# Side-chain edits in a minibinder against a DUF2283 protein

The target was a DUF2283 domain-containing protein from the TACK group.

Target sequence: MTSRTILDLDLRKILSKIEKAYGIKLPRSVLAVDYGERNDLYIRFRHVEKPVGEPTEDGLLIFFYDNHDDGAVGVEILDLSLLMRE

Starting binder, the first template: MSALEYVRKFLETGDKEYERKAKELYEKHYIPGDKEVKLGLGGEDIYFAIPREARKEFFRLYLARKRILAAQ

All structures and binding effects here were computed estimates, untested by experiment.

## Variant 1

The edit put tyrosine in place of Arg55, a residue in the binder's third helix that lay against target Ile62 and formed a salt bridge with target Glu76.

It was predicted to be tolerated, ranking about level with the template, which was kept. Tyrosine touched target Ile62, Glu76 and Leu78, so extra packing by the ring may have offset the lost charge pair.

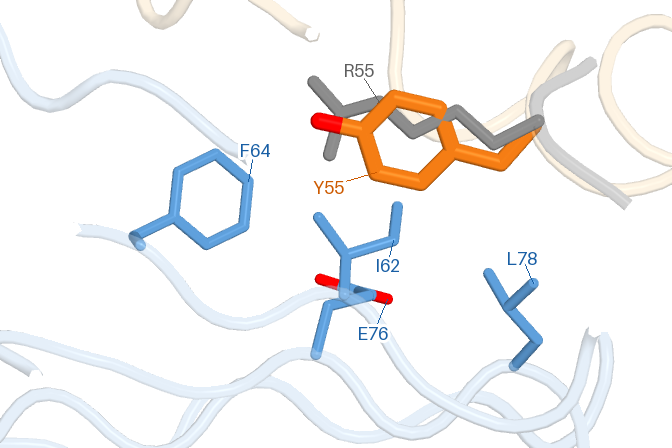
Tyrosine (orange) in place of binder Arg55 (gray), with target Ile62, Phe64, Glu76 and Leu78 (blue). In every panel, a dashed line is a polar contact in that particular model; only those that persist from model to model count as bonds in the text.

## Variant 2

In the same binder helix, isoleucine went in place of Arg52. The arginine had formed salt bridges with target Asp34 and Asp40, hydrogen-bonded to the Asp34 backbone and touched target Glu76.

Predicted affinity decreased, and the edit was dropped. Isoleucine could not be placed reliably, but a short hydrocarbon offers neither a charge nor a side-chain hydrogen bond, which probably made it a poor partner for this acidic patch.

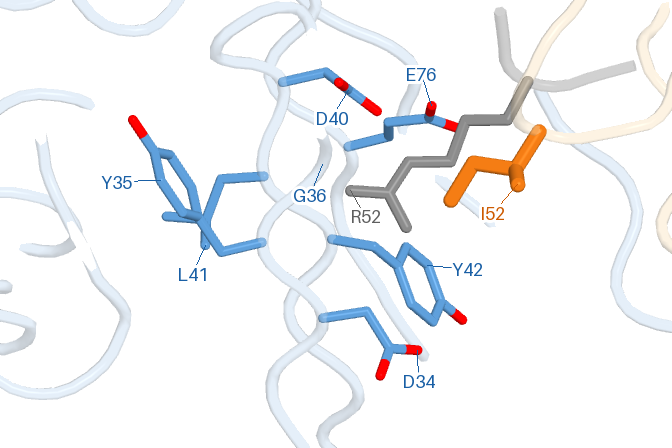
Isoleucine in place of binder Arg52, with target Asp34, Asp40, Tyr42 and Glu76.

## Variant 3

This variant carried histidine in place of Tyr62, whose ring reached from the binder's third helix to rest on target Pro55.

It ranked lower, leaving the template unchanged. The new contacts were uncertain. Aromatic rings often stack well against proline, and the smaller, more polar histidine may have covered it less effectively.

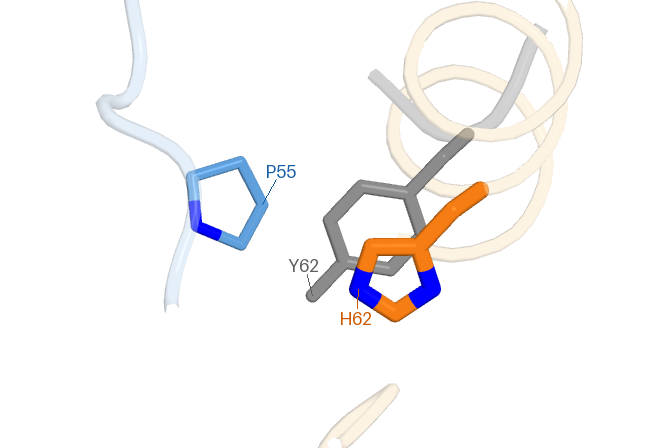
Histidine in place of binder Tyr62, with target Pro55.

## Variant 4

On the binder's second strand, leucine was tried in place of Tyr47, which had leaned against target Val52.

The modelled interaction got weaker, so tyrosine stayed. No dependable arrangement emerged for leucine. The result suggested that hydrophobicity alone was insufficient here, and that the ring's reach or flat shape mattered.

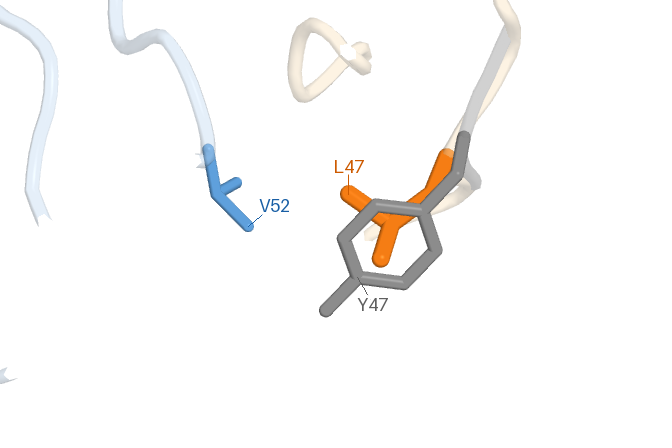
Leucine in place of binder Tyr47, with target Val52.

## Variant 5

The binder received isoleucine in place of Val37 and isoleucine in place of Phe58. Val37, on the first strand, had touched target Gly53, while Phe58, in the third helix, had made no lasting contact with the target.

Predicted affinity increased greatly, and both edits entered the template. Ile37 kept the contact with target Gly53 and also reached Ile62 and Phe64, whereas binder Ile58 remained without a steady partner on the target. The extra carbon at position 37 plausibly filled space against the hydrophobic face of the target's strands, although neither edit was tested alone.

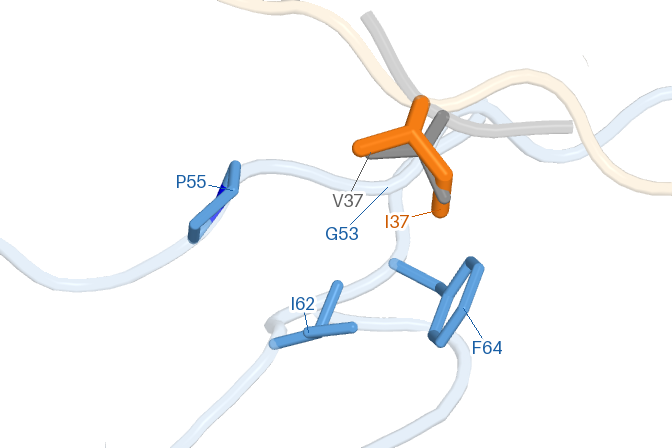
Isoleucine in place of binder Val37, with target Gly53, Pro55, Ile62 and Phe64.

## Variant 6

Next came isoleucine in place of Leu39, a residue on the binder's first strand that contacted target Pro55 in the new template.

The variant ranked far lower and was set aside. Its geometry was too uncertain for contacts to explain the drop. Since these side chains are isomers, branching closer to the backbone may have spoiled the local fit.

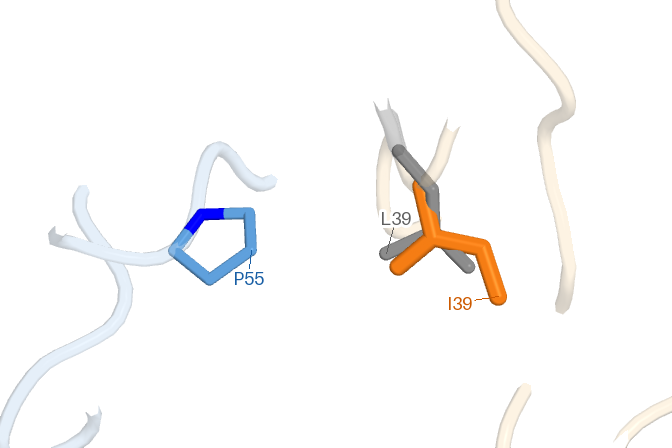
Isoleucine in place of binder Leu39, with target Pro55.

## Variant 7

Leucine in place of Lys38 was combined with arginine in place of Leu63. On the binder's first strand, Lys38 had made a backbone hydrogen bond with target Gly53 and a salt bridge with target Glu54. Leu63, in the third helix, had only grazed target Glu57 and Gly59.

The pair was predicted to weaken binding sharply, and neither edit was kept. The model left both new residues without a trustworthy position. Losing the charge opposite Glu54 was a plausible cause, but the arginine could also have contributed.

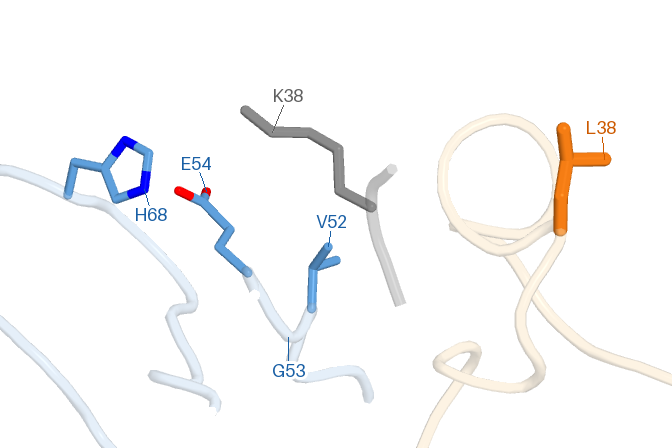
Leucine in place of binder Lys38, overlaid on the template's pose, with target Val52, Gly53, Glu54 and His68.

## Variant 8

The binder's third helix took valine in place of Arg55 and histidine in place of Phe59. Arg55 had paired with target Glu76, and Phe59 had covered target Pro55 and Leu78.

The modelled interaction got much weaker, and the template stood. New contacts could not be assigned. Valine lacks both arginine's charge and tyrosine's broad surface, while histidine brings polarity to a hydrophobic patch, so either edit or both could have been responsible.

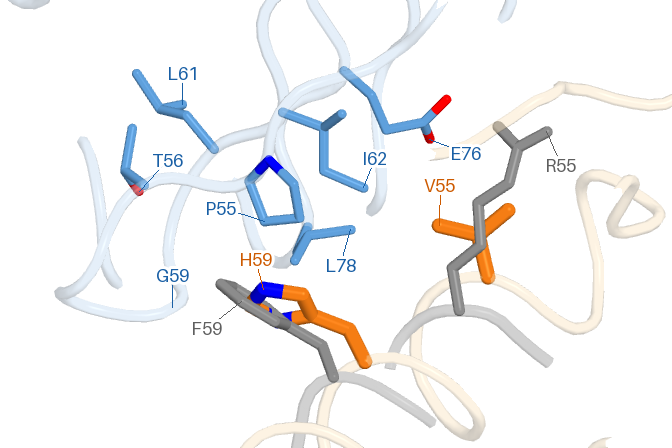
Valine in place of binder Arg55 and histidine in place of binder Phe59, with target Pro55, Ile62, Glu76 and Leu78.

## Variant 9

Here the only edit was proline in place of Phe59, the binder residue lying over target Pro55 and Leu78.

It was predicted to be severely damaging and was discarded. The bound arrangement was unresolved. Proline lacks the backbone amide hydrogen that a helix relies on, so it probably distorted the segment carrying much of the interface.

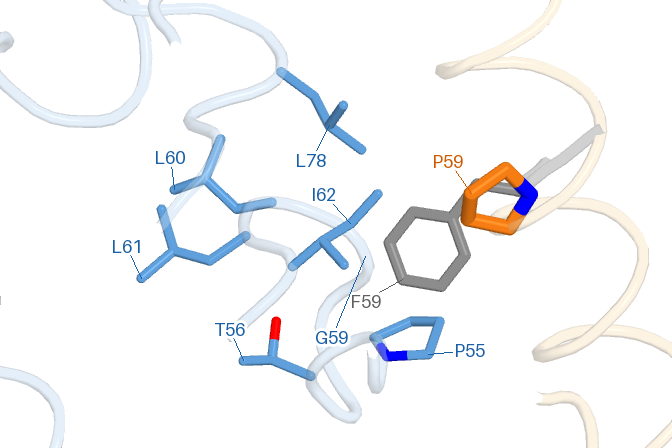
Proline in place of binder Phe59, with target Pro55, Gly59, Ile62 and Leu78.

## Variant 10

This binder had threonine in place of Ile37 and serine in place of Leu63. Ile37 had nestled against target Gly53, Ile62 and Phe64, while Leu63 had lightly brushed target Glu57 and Gly59.

Predicted affinity decreased steeply, so both edits were dropped. Neither residue was positioned with any certainty. Threonine's smaller size and hydroxyl group would probably suit the hydrophobic patch poorly, though its effect was not separated from serine's.

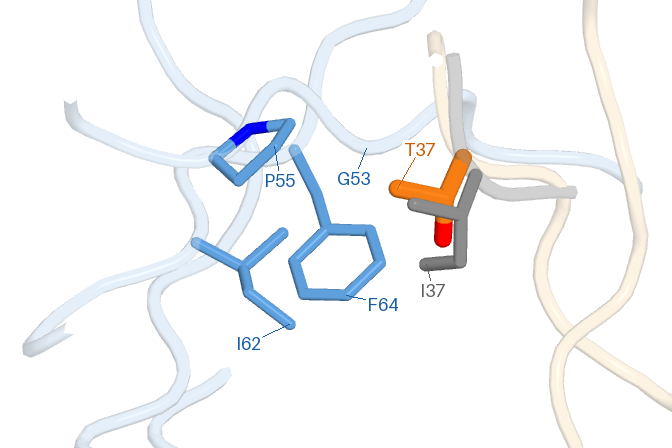
Threonine in place of binder Ile37, with target Gly53, Pro55, Ile62 and Phe64.

## Variant 11

The edits were asparagine in place of Glu36 and aspartate in place of Leu63. Glu36, on the binder's first strand, had shared a backbone hydrogen bond with target Gly53, and Leu63 had made only glancing contact with target Glu57 and Gly59.

The ranking was essentially unchanged, and the template was retained. Asn36 preserved the hydrogen bond, which needs no particular side chain, and Asp63 had no persistent target contact.

Elsewhere, binder Tyr30 met target Lys50, binder Gly33 formed a backbone hydrogen bond with target Glu49, and binder Asp34 touched target Phe64. Binder Lys35 lost target Pro51 and Phe64, and binder Tyr62 lost target Pro55. These shifts may have roughly cancelled.

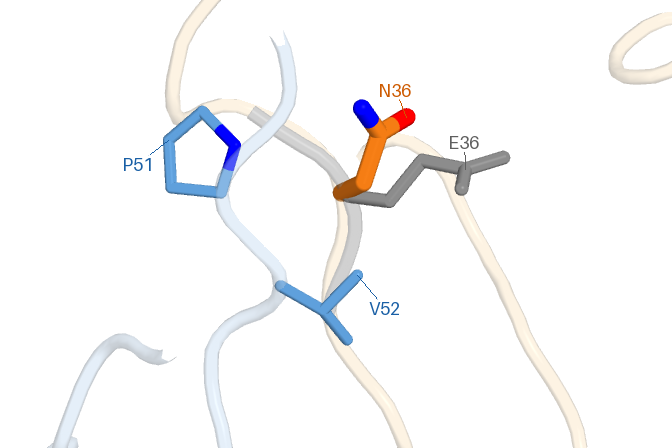
Asparagine in place of binder Glu36, with target Pro51 and Val52.

## Variant 12

Glutamate went in place of Arg52, the binder residue that bridged target Asp34 and Asp40, hydrogen-bonded to the Asp34 backbone and lay against target Glu76.

This variant ranked far below the template and was not carried forward. Glu52 sat close to the negative charge of target Asp40, and binder Ile37 lost its contact with target Gly53. Repulsion on top of the missing salt bridges would explain why the predicted cost exceeded that of neutral isoleucine.

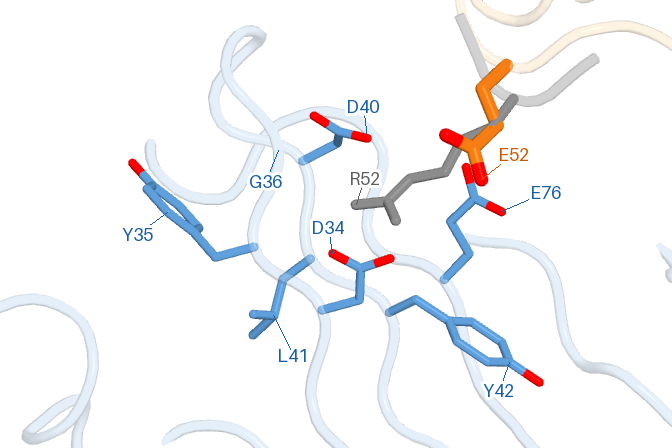
Glutamate in place of binder Arg52, with target Asp34, Asp40, Tyr42 and Glu76.

## Variant 13

Valine was tried in place of Phe59, whose ring extended from the binder's third helix to target Pro55 and Leu78.

The modelled interaction got much stronger, and this variant became the template. Val59 kept both contacts and added target Ile62. Binder Leu63 now settled against target Glu57, while packing was lost between binder Leu39 and target Pro55 and between binder Lys56 and target Asp79. A compact hydrophobic side chain may have let the helix seat more snugly, without the backbone disruption expected of proline.

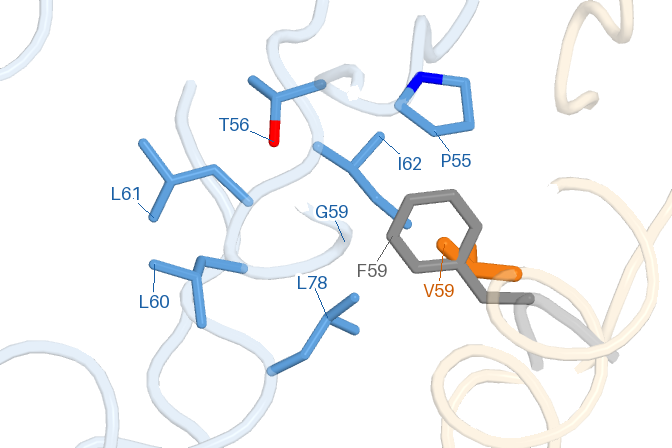
Valine in place of binder Phe59, with target Pro55, Gly59, Ile62 and Leu78.

## Variant 14

Isoleucine in place of Lys35 came with tryptophan in place of Val59. Lys35, on the binder's first strand, had lain along target Pro51 and Phe64, and Val59 had fitted among target Pro55, Ile62 and Leu78.

Together they were predicted to be highly damaging, and the template stayed as it was. The model gave no reliable picture of the contacts. Tryptophan may have overfilled a site where valine had outranked phenylalanine, but a cost from replacing Lys35 could not be excluded.

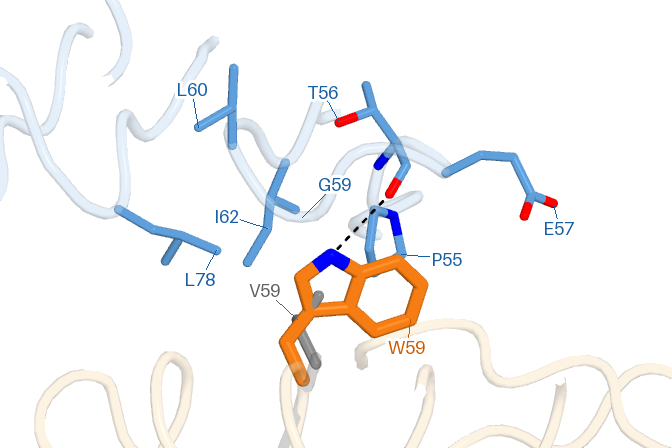
Tryptophan in place of binder Val59, with target Pro55, Glu57, Ile62 and Leu78.

## Variant 15

The binder took serine in place of Lys38 and phenylalanine in place of Val59. Lys38 had bonded to target Gly53 through its backbone and paired with target Glu54, while Val59 had contacted target Pro55, Ile62 and Leu78.

A large decrease in predicted affinity followed, and neither edit was adopted. How this variant docked remained unclear. Restoring phenylalanine undid the edit of variant 13 and probably explained at least part of the drop, so the cost of losing the lysine's salt bridge stayed unknown.

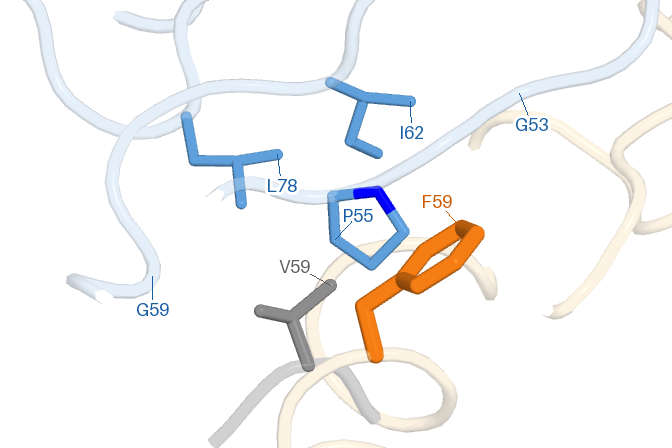
Phenylalanine in place of binder Val59, with target Gly53, Pro55, Ile62 and Leu78.

## Variant 16

Serine in place of Ile37 was paired with asparagine in place of Arg52. Binder Ile37 had touched target Gly53, Pro55, Ile62 and Phe64, and binder Arg52 had held its hydrogen bond and salt bridges at target Asp34 and Asp40.

The combination was predicted to weaken binding greatly and was rejected. No convincing placement was found. Serine offers little hydrophobic surface and asparagine lacks arginine's reach and charge, so both sites may have suffered.

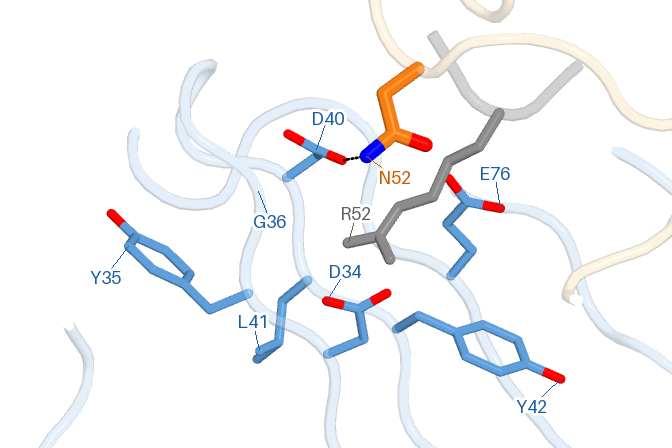
Asparagine in place of binder Arg52, with target Asp34, Asp40, Tyr42 and Glu76.

## Variant 17

This edit put proline in place of Tyr30, a binder loop residue with no consistent target contact in the template.

The variant ranked higher and became the template. Pro30 had no steady contact either, so contacts did not explain the gain. Proline may have stiffened the loop leading into the first strand.

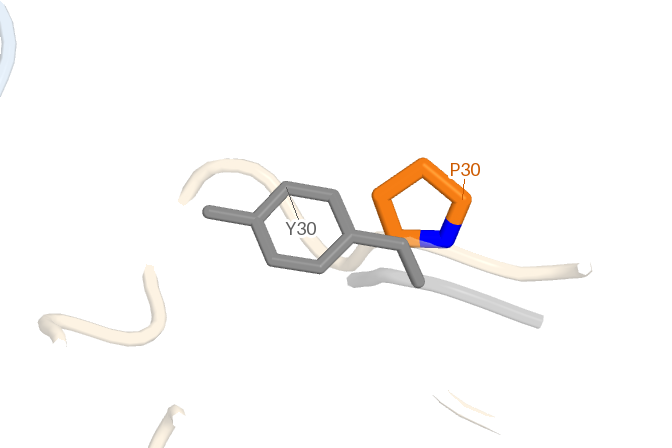
Proline in place of binder Tyr30, with no target residue near enough to be drawn.

## The best design and what the predictions favored

Variant 17 was the best overall, ranking far above the start with a confidently predicted interface. It carried proline in place of Tyr30, isoleucine in place of Val37, isoleucine in place of Phe58 and valine in place of Phe59.

Final binder: MSALEYVRKFLETGDKEYERKAKELYEKHPIPGDKEIKLGLGGEDIYFAIPREARKEIVRLYLARKRILAAQ

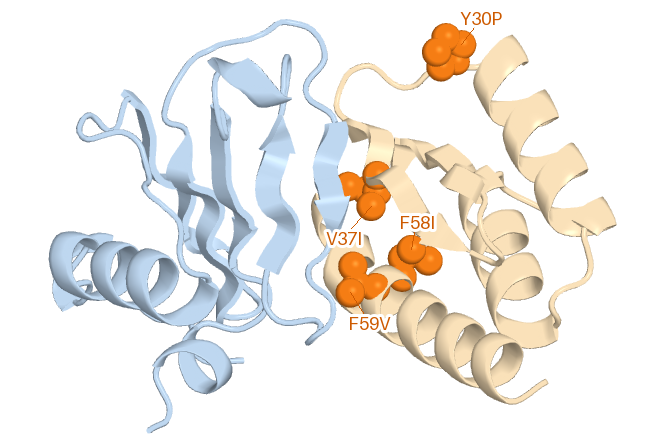
The final complex, with the target pale blue, the binder pale orange and side chains that differ from the start as orange spheres.

The predictions favored a binder that paired a strand with the target's backbone at Gly53, through binder positions 36 and 38, and covered the hydrophobic surface formed by target Pro55, Ile62, Phe64 and Leu78. Compact valine suited binder position 59 best, and isoleucine appeared to suit position 37, though that evidence came from paired edits. Tyrosine was preferred at binder positions 47 and 62, and leucine at 39.

Around that surface, the favored design met target acids with positive charges. The clearest case was binder Arg52, opposite target Asp34 and Asp40. Binder Lys38, Arg55, Lys56 and Lys66 paired with target Glu54, Glu76, Asp79 and Glu57 respectively, although tyrosine was tolerated at 55 and the lysines were never edited alone. Binder positions 36 and 63 looked more permissive.

The predictions argued against removing or reversing the binder's charge at 52 and, less directly, against small polar residues at 37 and bulky or polar rings at 59. Proline was favored in the loop at position 30, but was one to avoid in the helix at 59.